Side-chain changes in a minibinder against a YgiT-type zinc finger protein

The target is a bacterial YgiT-type zinc finger protein.

Target sequence: MPKKTKSSKPAACGSCGGTDLVRRITTYPVMLTGDLEGRQIDVGRVALHQCRACGHMMPTPAGQAKVDRLVERGIELFRDLGGPRPPAGA

Starting binder sequence: QKKYKGILEYDVPPDRENGINFVAFVMSEKNARRVIREAKKRGYDVVEIPDEEYAKRGIADLEIAIVGNPREVLEFVLRVLKEAGELQ

Co-folded model of the target and the binder:
Amino acid sequence: MPKKTKSSKPAACGSCGGTDLVRRITTYPVMLTGDLEGRQIDVGRVALHQCRACGHMMPTPAGQAKVDRLVERGIELFRDLGGPRPPAGA
Amino acid sequence: QKKYKGILEYDVPPDRENGINFVAFVMSEKNARRVIREAKKRGYDVVEIPDEEYAKRGIADLEIAIVGNPREVLEFVLRVLKEAGELQ
């Protein structure tokens, strides 16, 4: 197989309806809810489509699977109070 | 972003006080396994990111994510590769 198929691209932005979508691999922020509200998990190198009109990010199916897995891990780490090698300062 | 010989791709999220950062690196399997080993010795949490397309194509590259302060994680990875002679 020479390349991935086009099946993961949405037809339009889920937020604004625009069709000018760009494929990117970038940091995807996830804001947590519930008892962890106000906390954030940043996941590097998420494959997604981003709307050029409004900036909305829509992970591909593979990107979303990565996000789901790492968010679950990040929630575990928040509840373990610090995890490996906390940052210096603060 | 600066390029480093031993790292094919990377994404260093912004530093954030109230968050957790998964800093992402793509490198050869050899370099990745070395980084994983050294990261675990220092107590870093490391996640291997499966990529079925790499496996089907016989590509030996591996993506990993390391939890930590973005600058500290990058500096750590660069030091591991430098000590192994893989960074120039």

All structures and outcomes here are computed predictions rather than measurements, and real binding may differ.

Is Phe22→Met in the starting binder a good or bad idea for binding?

Result: A bad idea; predicted binding drops. Phe22, on the binder's second strand, pairs its backbone with target Asp42 and Gly44 and nestles among Ile41, Val43, Leu70, Arg73 and Gly74. The mutant cannot be placed reliably, suggesting that flexible methionine replaces the ring poorly. Phe22 stays.

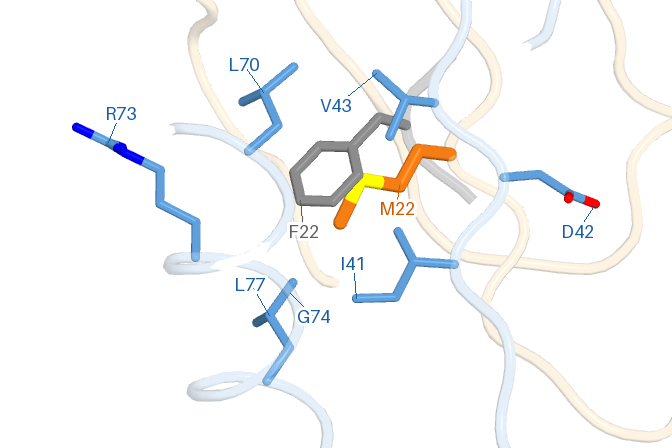
Phe22→Met near target Ile41, Val43 and Leu70, with the old side chain gray, the new one orange and target residues blue. Only one of the repeated predictions is pictured each time, with dashes for its possible hydrogen bonds; the text counts only contacts that most of the models share.

Is the Glu72→Asp mutant likely to gain or lose affinity?

Result: Likely neither; predicted affinity holds. Glu72, in the binder's third helix, only grazes target Pro86, and the shorter aspartate finds no lasting partner, so little seems at stake. The starting design is kept.

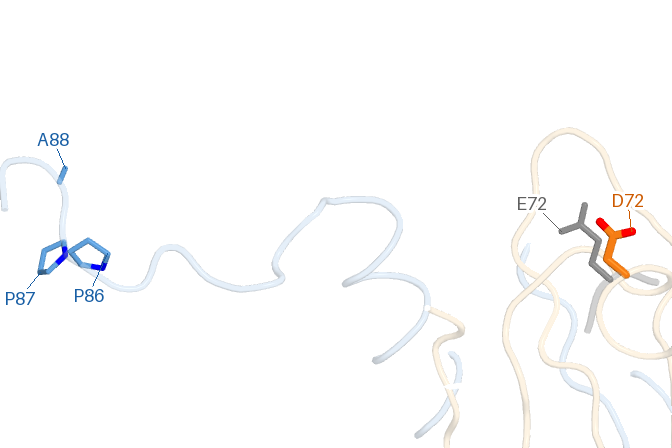
Glu72→Asp near target Pro86, Pro87 and Ala88.

Where does the Gly19→Ser mutant stand relative to the starting design?

Result: Far ahead in predicted binding. Gly19, on the second strand, only brushes target Gln40 and Phe78. Serine rests against Gln40, and neighboring binder Asn18 gains a backbone hydrogen bond to that residue. Being less flexible than glycine, serine may steady the strand and extend its pairing with the target. This becomes the best design so far.

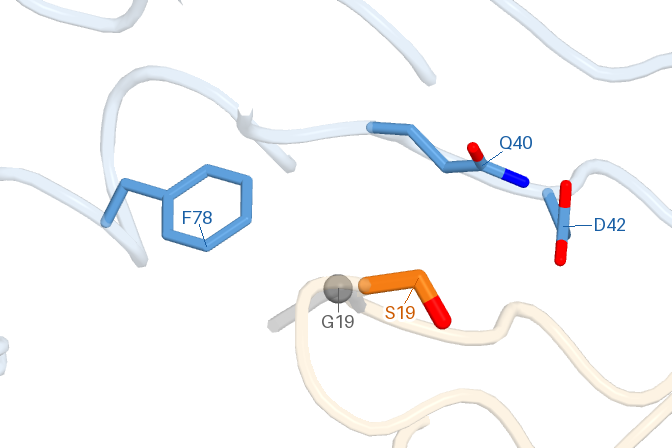
Gly19→Ser near target Gln40, Asp42 and Phe78.

Are Asn21→Ala and Asp45→Asn together a good or bad idea?

Result: A good idea; predicted affinity rises. Binder strand position 21 skims target Asp42 either way, while loop position 45 gives up its salt bridge to target Arg73 and lies against Leu77. These contacts do not explain the gain, and neither change can be credited alone. Both are carried forward.

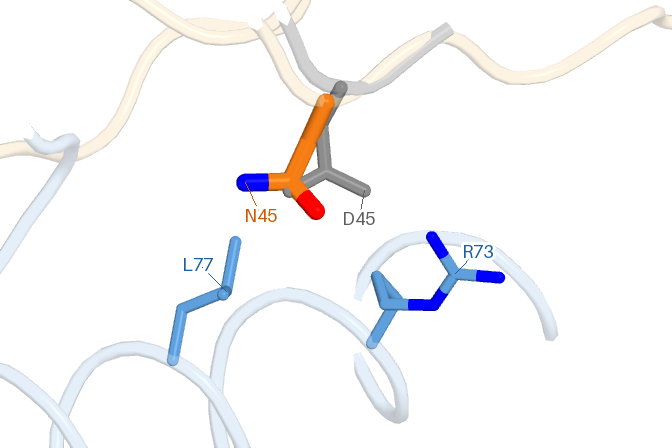
Asp45→Asn near target Arg73 and Leu77.

Is the Asp11→Trp mutant likely to gain or lose affinity?

Result: It is predicted to lose a great deal. Asp11, on the first strand, hydrogen bonds to target Thr27 and to the backbone of Thr27 and Arg45. Tryptophan lies against target Ile25, Thr26, Gly44 and Arg45 but makes none of those bonds. The site appears to prefer a small hydrogen bond acceptor to a broad ring, and Asp11 stays.

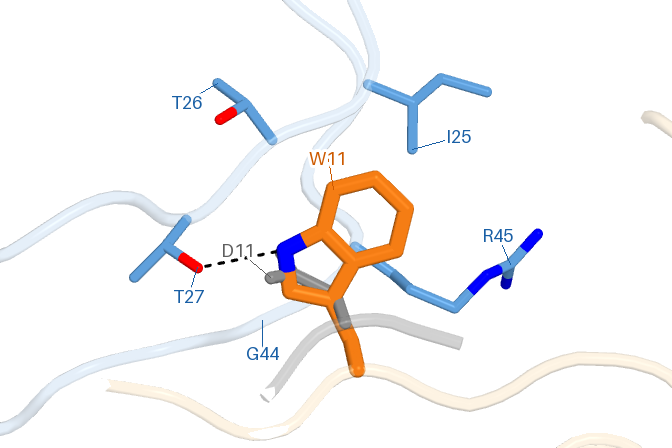
Asp11→Trp near target Ile25, Thr26, Thr27, Gly44 and Arg45.

Where does a mutant with Asn45→Asp and Glu63→Asn stand against the best design so far?

Result: Behind it in predicted binding. Binder Asp45 recovers the salt bridge to target Arg73, but position 63, on the fourth strand, loses its bridges to target Arg45 and Lys66. Removing an acid beside these basic residues plausibly hurts, though the changes are not separated. The pair is dropped.

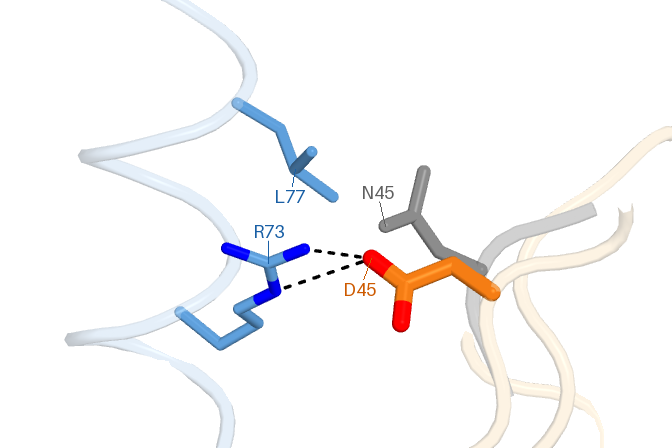
Asn45→Asp near target Arg73 and Leu77.

Is combining Val47→Asp with Glu48→Asp a good or bad idea?

Result: A bad idea; modelled binding weakens. On the third strand, position 47 trades nonpolar contact with target Leu70 for salt bridges to Arg69 and Arg73, while position 48 loses its backbone hydrogen bond to target Arg69. The new charge pairs may not repay those losses and the cost of stripping water from aspartate. Neither change is kept.

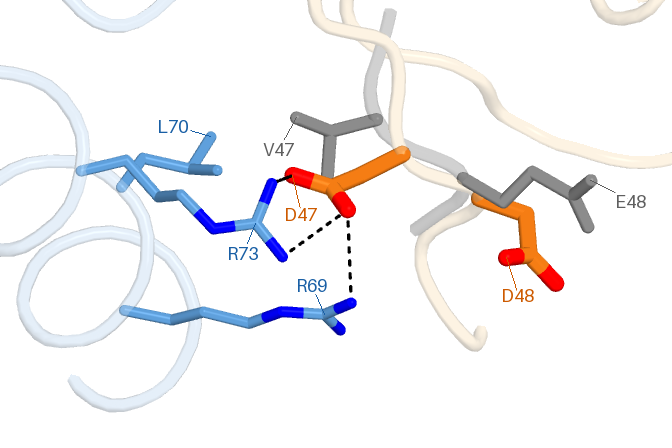
Val47→Asp and Glu48→Asp near target Arg69, Leu70 and Arg73.

Is Arg42→Lys in the binder likely to raise or lower affinity?

Result: Probably neither; computed affinity is about the same. This first-helix position keeps its positive charge and has no persistent target contact with either side chain. The change is not adopted.

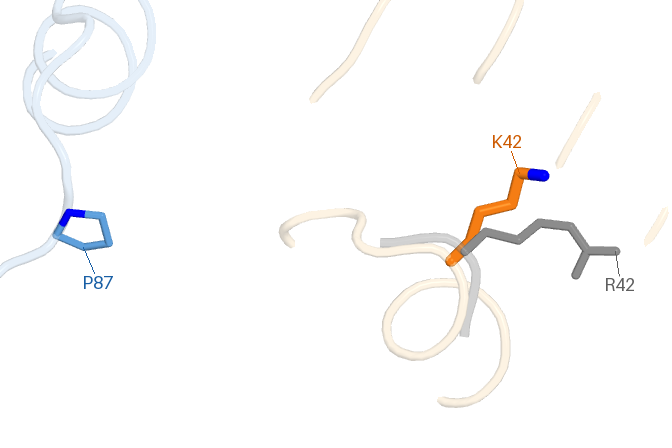
Arg42→Lys with target Pro87.

How does a mutant with Asn18→Lys, Ala24→Leu and Gly68→Leu compare with the best design so far?

Result: It falls far behind in predicted binding. In the binder's loops, position 18 keeps its backbone bond to target Gln40 and position 68 still has no stable contact. On the second strand, Leu24 retains contact with target Arg45 but loses Gly44, and binder Asp11 loses its hydrogen bonds to target Thr27. The bulkier leucine may crowd this region, although its effect is not isolated. All three changes are discarded.

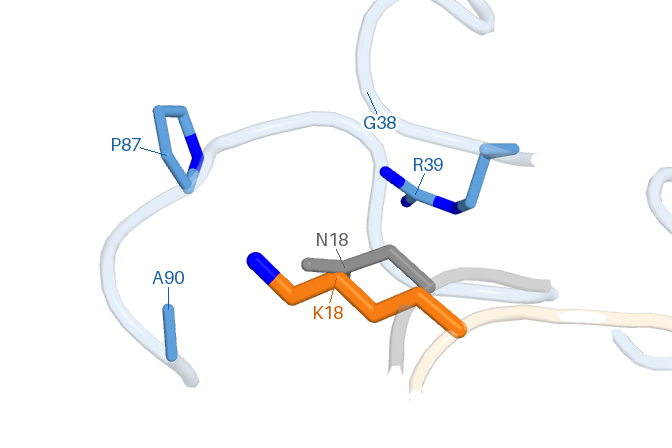
Asn18→Lys near target Gly38, Arg39, Pro87 and Ala90.

Arg16→Lys with Ser19→Glu: good or bad for binding?

Result: Bad; predicted binding drops. Binder loop residue Arg16 forms a salt bridge with target Asp42 that lysine does not reproduce. Glu19 still touches target Gln40 but lacks serine's hydrogen bonds to Asp42 and the Gln40 backbone, and binder Asn18 loses its backbone pairing. Repulsion between the new glutamate and target Asp42 may contribute. Arg16 and Ser19 stay.

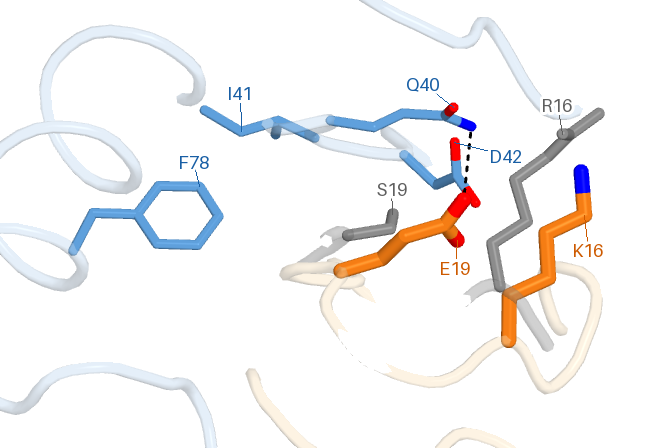
Ser19→Glu and Arg16→Lys near target Gln40, Ile41, Asp42 and Phe78.

Is a mutant with Lys5→Pro, Ala24→Ser and Asn45→Asp likely to gain or lose affinity?

Result: It is predicted to gain. Ser24 keeps alanine's contacts with target Gly44 and Arg45 and adds a hydrogen bond to Lys66. Binder Asp45 regains its salt bridge to target Arg73, while loop position 5 has no lasting contact before or after. Elsewhere, binder Tyr54 hydrogen bonds to target Arg45 and binder Asp61 bridges to target Lys66, though binder Glu48 loses its backbone bond to target Arg69.

Better pairing with the target's basic side chains may explain the gain, but no single change can claim it. With all three, this becomes the best design so far.

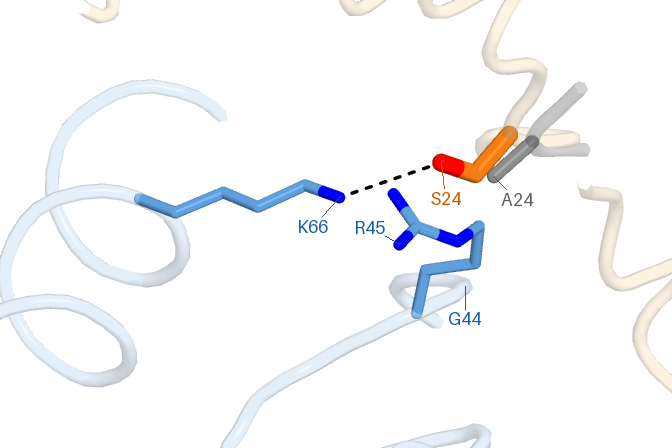
Ala24→Ser near target Gly44, Arg45 and Lys66.

Where does a mutant with Glu17→Asp, Pro50→Trp and Tyr54→Thr stand against the best design so far?

Result: Behind it in modelled binding. Loop position 17 has no stable contact either way, and Trp50 loses proline's faint touch on target Arg69. In the second helix, Thr54 lacks tyrosine's hydrogen bond to target Arg45, presumably being too short. Binder Ser24 and Asp61 also lose their bonds to target Lys66. These polar losses may account for the decline, and the mutant is set aside.

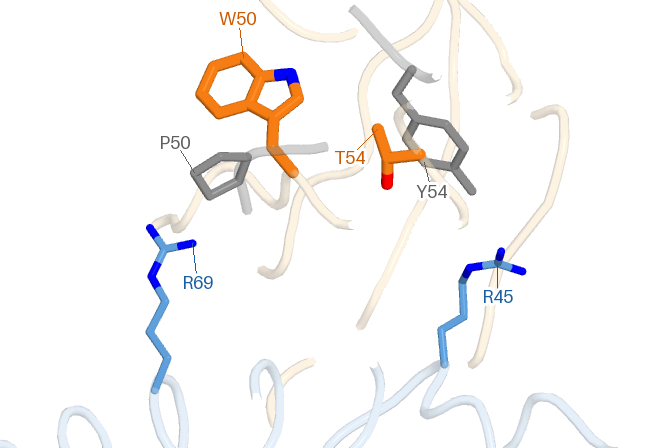
Tyr54→Thr and Pro50→Trp near target Arg45 and Arg69.

Is Asn18→Pro with Glu63→Leu a good or bad idea?

Result: A bad idea; expected binding drops. Proline, which has no backbone amide hydrogen, loses the bond from position 18 to target Gln40. Leu63 still lies against target Lys66 and Leu70 but cannot form glutamate's salt bridge to the lysine. Binder Ser19 and Ser24 lose hydrogen bonds too. Either change could be responsible, and neither is kept.

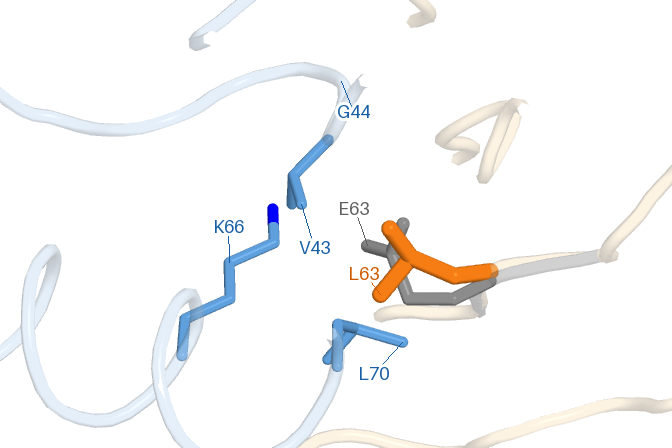
Glu63→Leu near target Val43, Gly44, Lys66 and Leu70.

Is a mutant with Ile20→Asn and Glu63→Leu likely to gain or lose affinity?

Result: A large loss is predicted. Ile20, on the second strand, pairs its backbone with target Gln40 and Asp42 and leans against Leu77 and Phe78, while binder Glu63 bridges to target Lys66. The mutant yields no trustworthy bound arrangement. Since Leu63 also appears in the previous, milder decline, suspicion falls on putting polar asparagine against a hydrophobic patch, though that is not tested alone. Both changes are dropped.

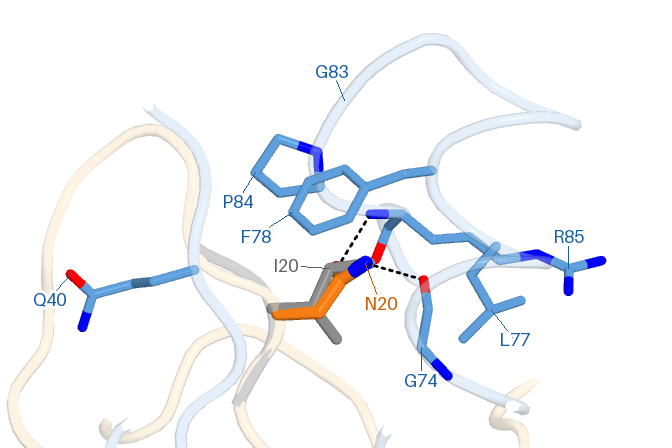
Ile20→Asn near target Gln40, Gly74, Leu77 and Phe78.

How does a mutant with Phe22→Tyr and Val67→Thr compare with the best design so far?

Result: It trails in predicted binding. Tyr22 keeps the strand pairing and adds hydrogen bonds to the backbone of target Leu70 and Gly74, but loses contact with Arg73. Binder loop position 67 shifts from target Leu81 to Leu77, and the bonds made by binder Tyr54 and Asp61 disappear. Both changes bring hydroxyls into largely nonpolar surroundings, which may cost more than the new bonds return. Neither is adopted.

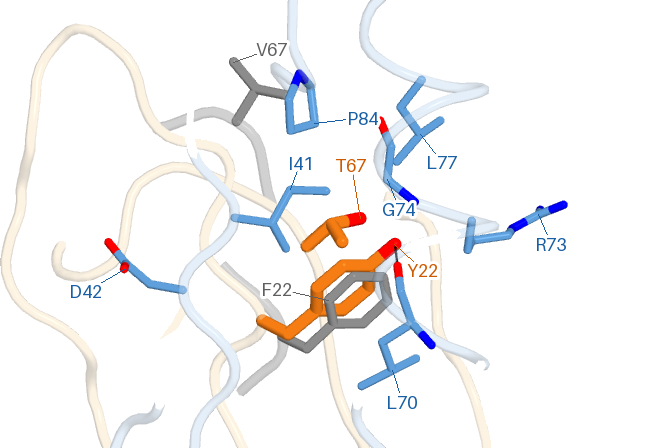
Phe22→Tyr and Val67→Thr near target Ile41, Leu70, Gly74 and Leu77.

Pro13→Asn with Glu48→Asp: good or bad for binding?

Result: Bad; predicted binding drops sharply. Asn13 keeps this loop's contacts with target Thr27 and Asp42 and adds a hydrogen bond to the Asp42 backbone, while position 48 only grazes target Arg69 either way. Binder Ser19 and Tyr54 lose their hydrogen bonds. The contacts hardly explain so large a fall; proline's rigidity may matter for the loop's shape. The pair is discarded.

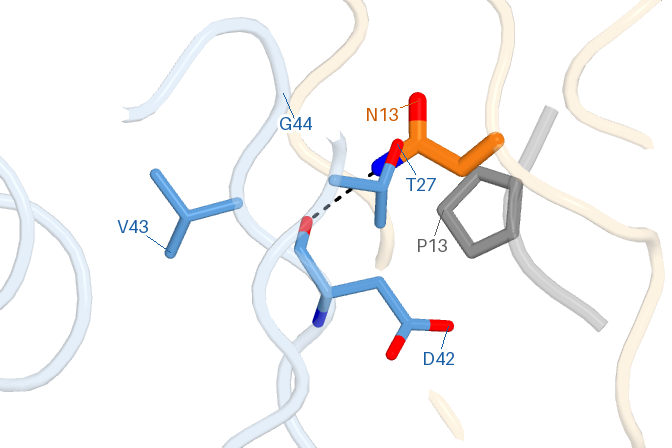
Pro13→Asn near target Thr27, Asp42, Val43 and Gly44.

Is a mutant with Arg16→Tyr, Gly68→Met and Asn69→Ala likely to gain or lose affinity?

Result: It is expected to lose heavily. All three positions lie in binder loops. Tyr16 forfeits the salt bridge to target Asp42, Met68 merely brushes target Pro84 and Arg85, and position 69 remains without a regular partner. The missing bridge may matter, as may a backbone shape that needs glycine, but these cannot be told apart. None of the changes is kept.

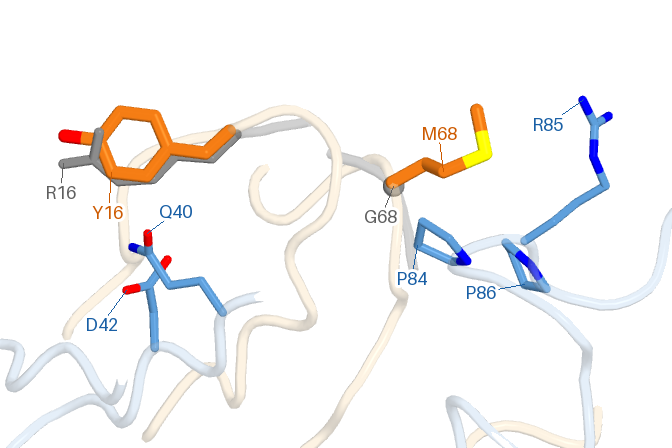
Arg16→Tyr and Gly68→Met near target Gln40, Asp42, Pro84 and Arg85.

Where does a mutant with Tyr10→Phe and Pro13→Arg stand against the best design so far?

Result: Far behind in predicted binding. Tyr10, on the first strand, has only a glancing contact with target Arg45, whereas binder Pro13 sits against target Thr27 and Asp42. The mutant has no dependable placement, so its contacts cannot be read. A need for compact, rigid proline would fit both mutants at position 13, though neither isolates it. Both changes are dropped.

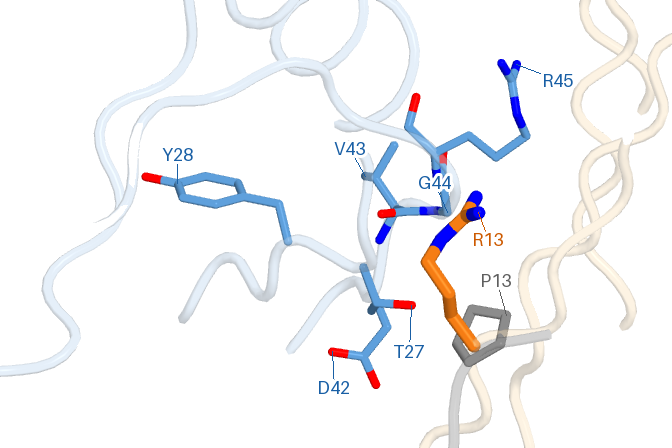
Pro13→Arg, laid onto the earlier design's pose, near target Thr27, Tyr28 and Asp42.

The best design overall is the one produced by Lys5→Pro, Ala24→Ser and Asn45→Asp. It inherits Gly19→Ser and Asn21→Ala, and position 45 is back to its original aspartate. Its interface is modelled with confidence, and it is predicted to bind far better than the start.

Final binder sequence: QKKYPGILEYDVPPDRENSIAFVSFVMSEKNARRVIREAKKRGYDVVEIPDEEYAKRGIADLEIAIVGNPREVLEFVLRVLKEAGELQ

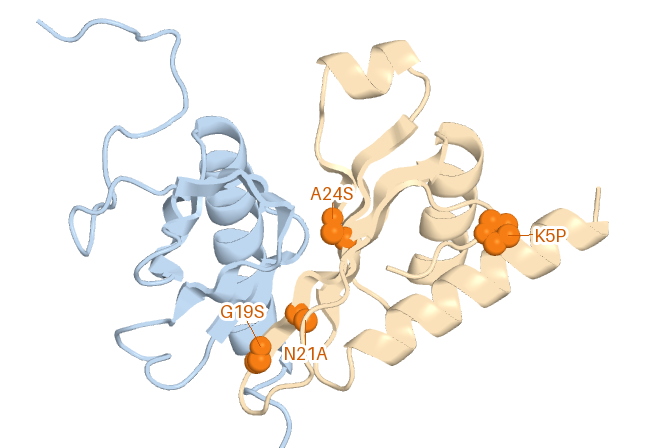
The whole final complex, with the target pale blue, the binder pale orange and side chains that differ from the start as orange spheres.

Against this target, the predictions favor a binder whose backbone at positions 18, 20 and 22 pairs with the target strand at Gln40, Asp42 and Gly44. They also favor nonpolar side chains facing the target's helical surface from Leu70 to Leu81, chiefly binder Ile20 and Phe22, supported by Val47, Ile49 and Val67. Small polar residues suit the flanks of the pairing: Ser19 is the only gain traced to a single change, and Ser24 belongs to a favorable combination.

Around this core, the predictions favor binder Asp11 for hydrogen bonds to target Thr27 and Arg45, Pro13 in the adjoining binder loop, and binder Arg16 opposite target Asp42. Binder Tyr54, Asp61 and Glu63 supply polar and acidic partners for target Arg45 and Lys66. Binder position 45 appears in improved designs as either aspartate or asparagine.

The predictions disfavor tryptophan at binder position 11 and methionine at 22. With less certainty, because the changes come in groups, they argue against bulk at 24, polar side chains on the hydrophobic patch, removing the charge at 63, and replacing Pro13, Arg16 or Gly68. An added hydrogen bond or salt bridge is no assurance of better predicted binding when existing packing or backbone bonds are lost along the way.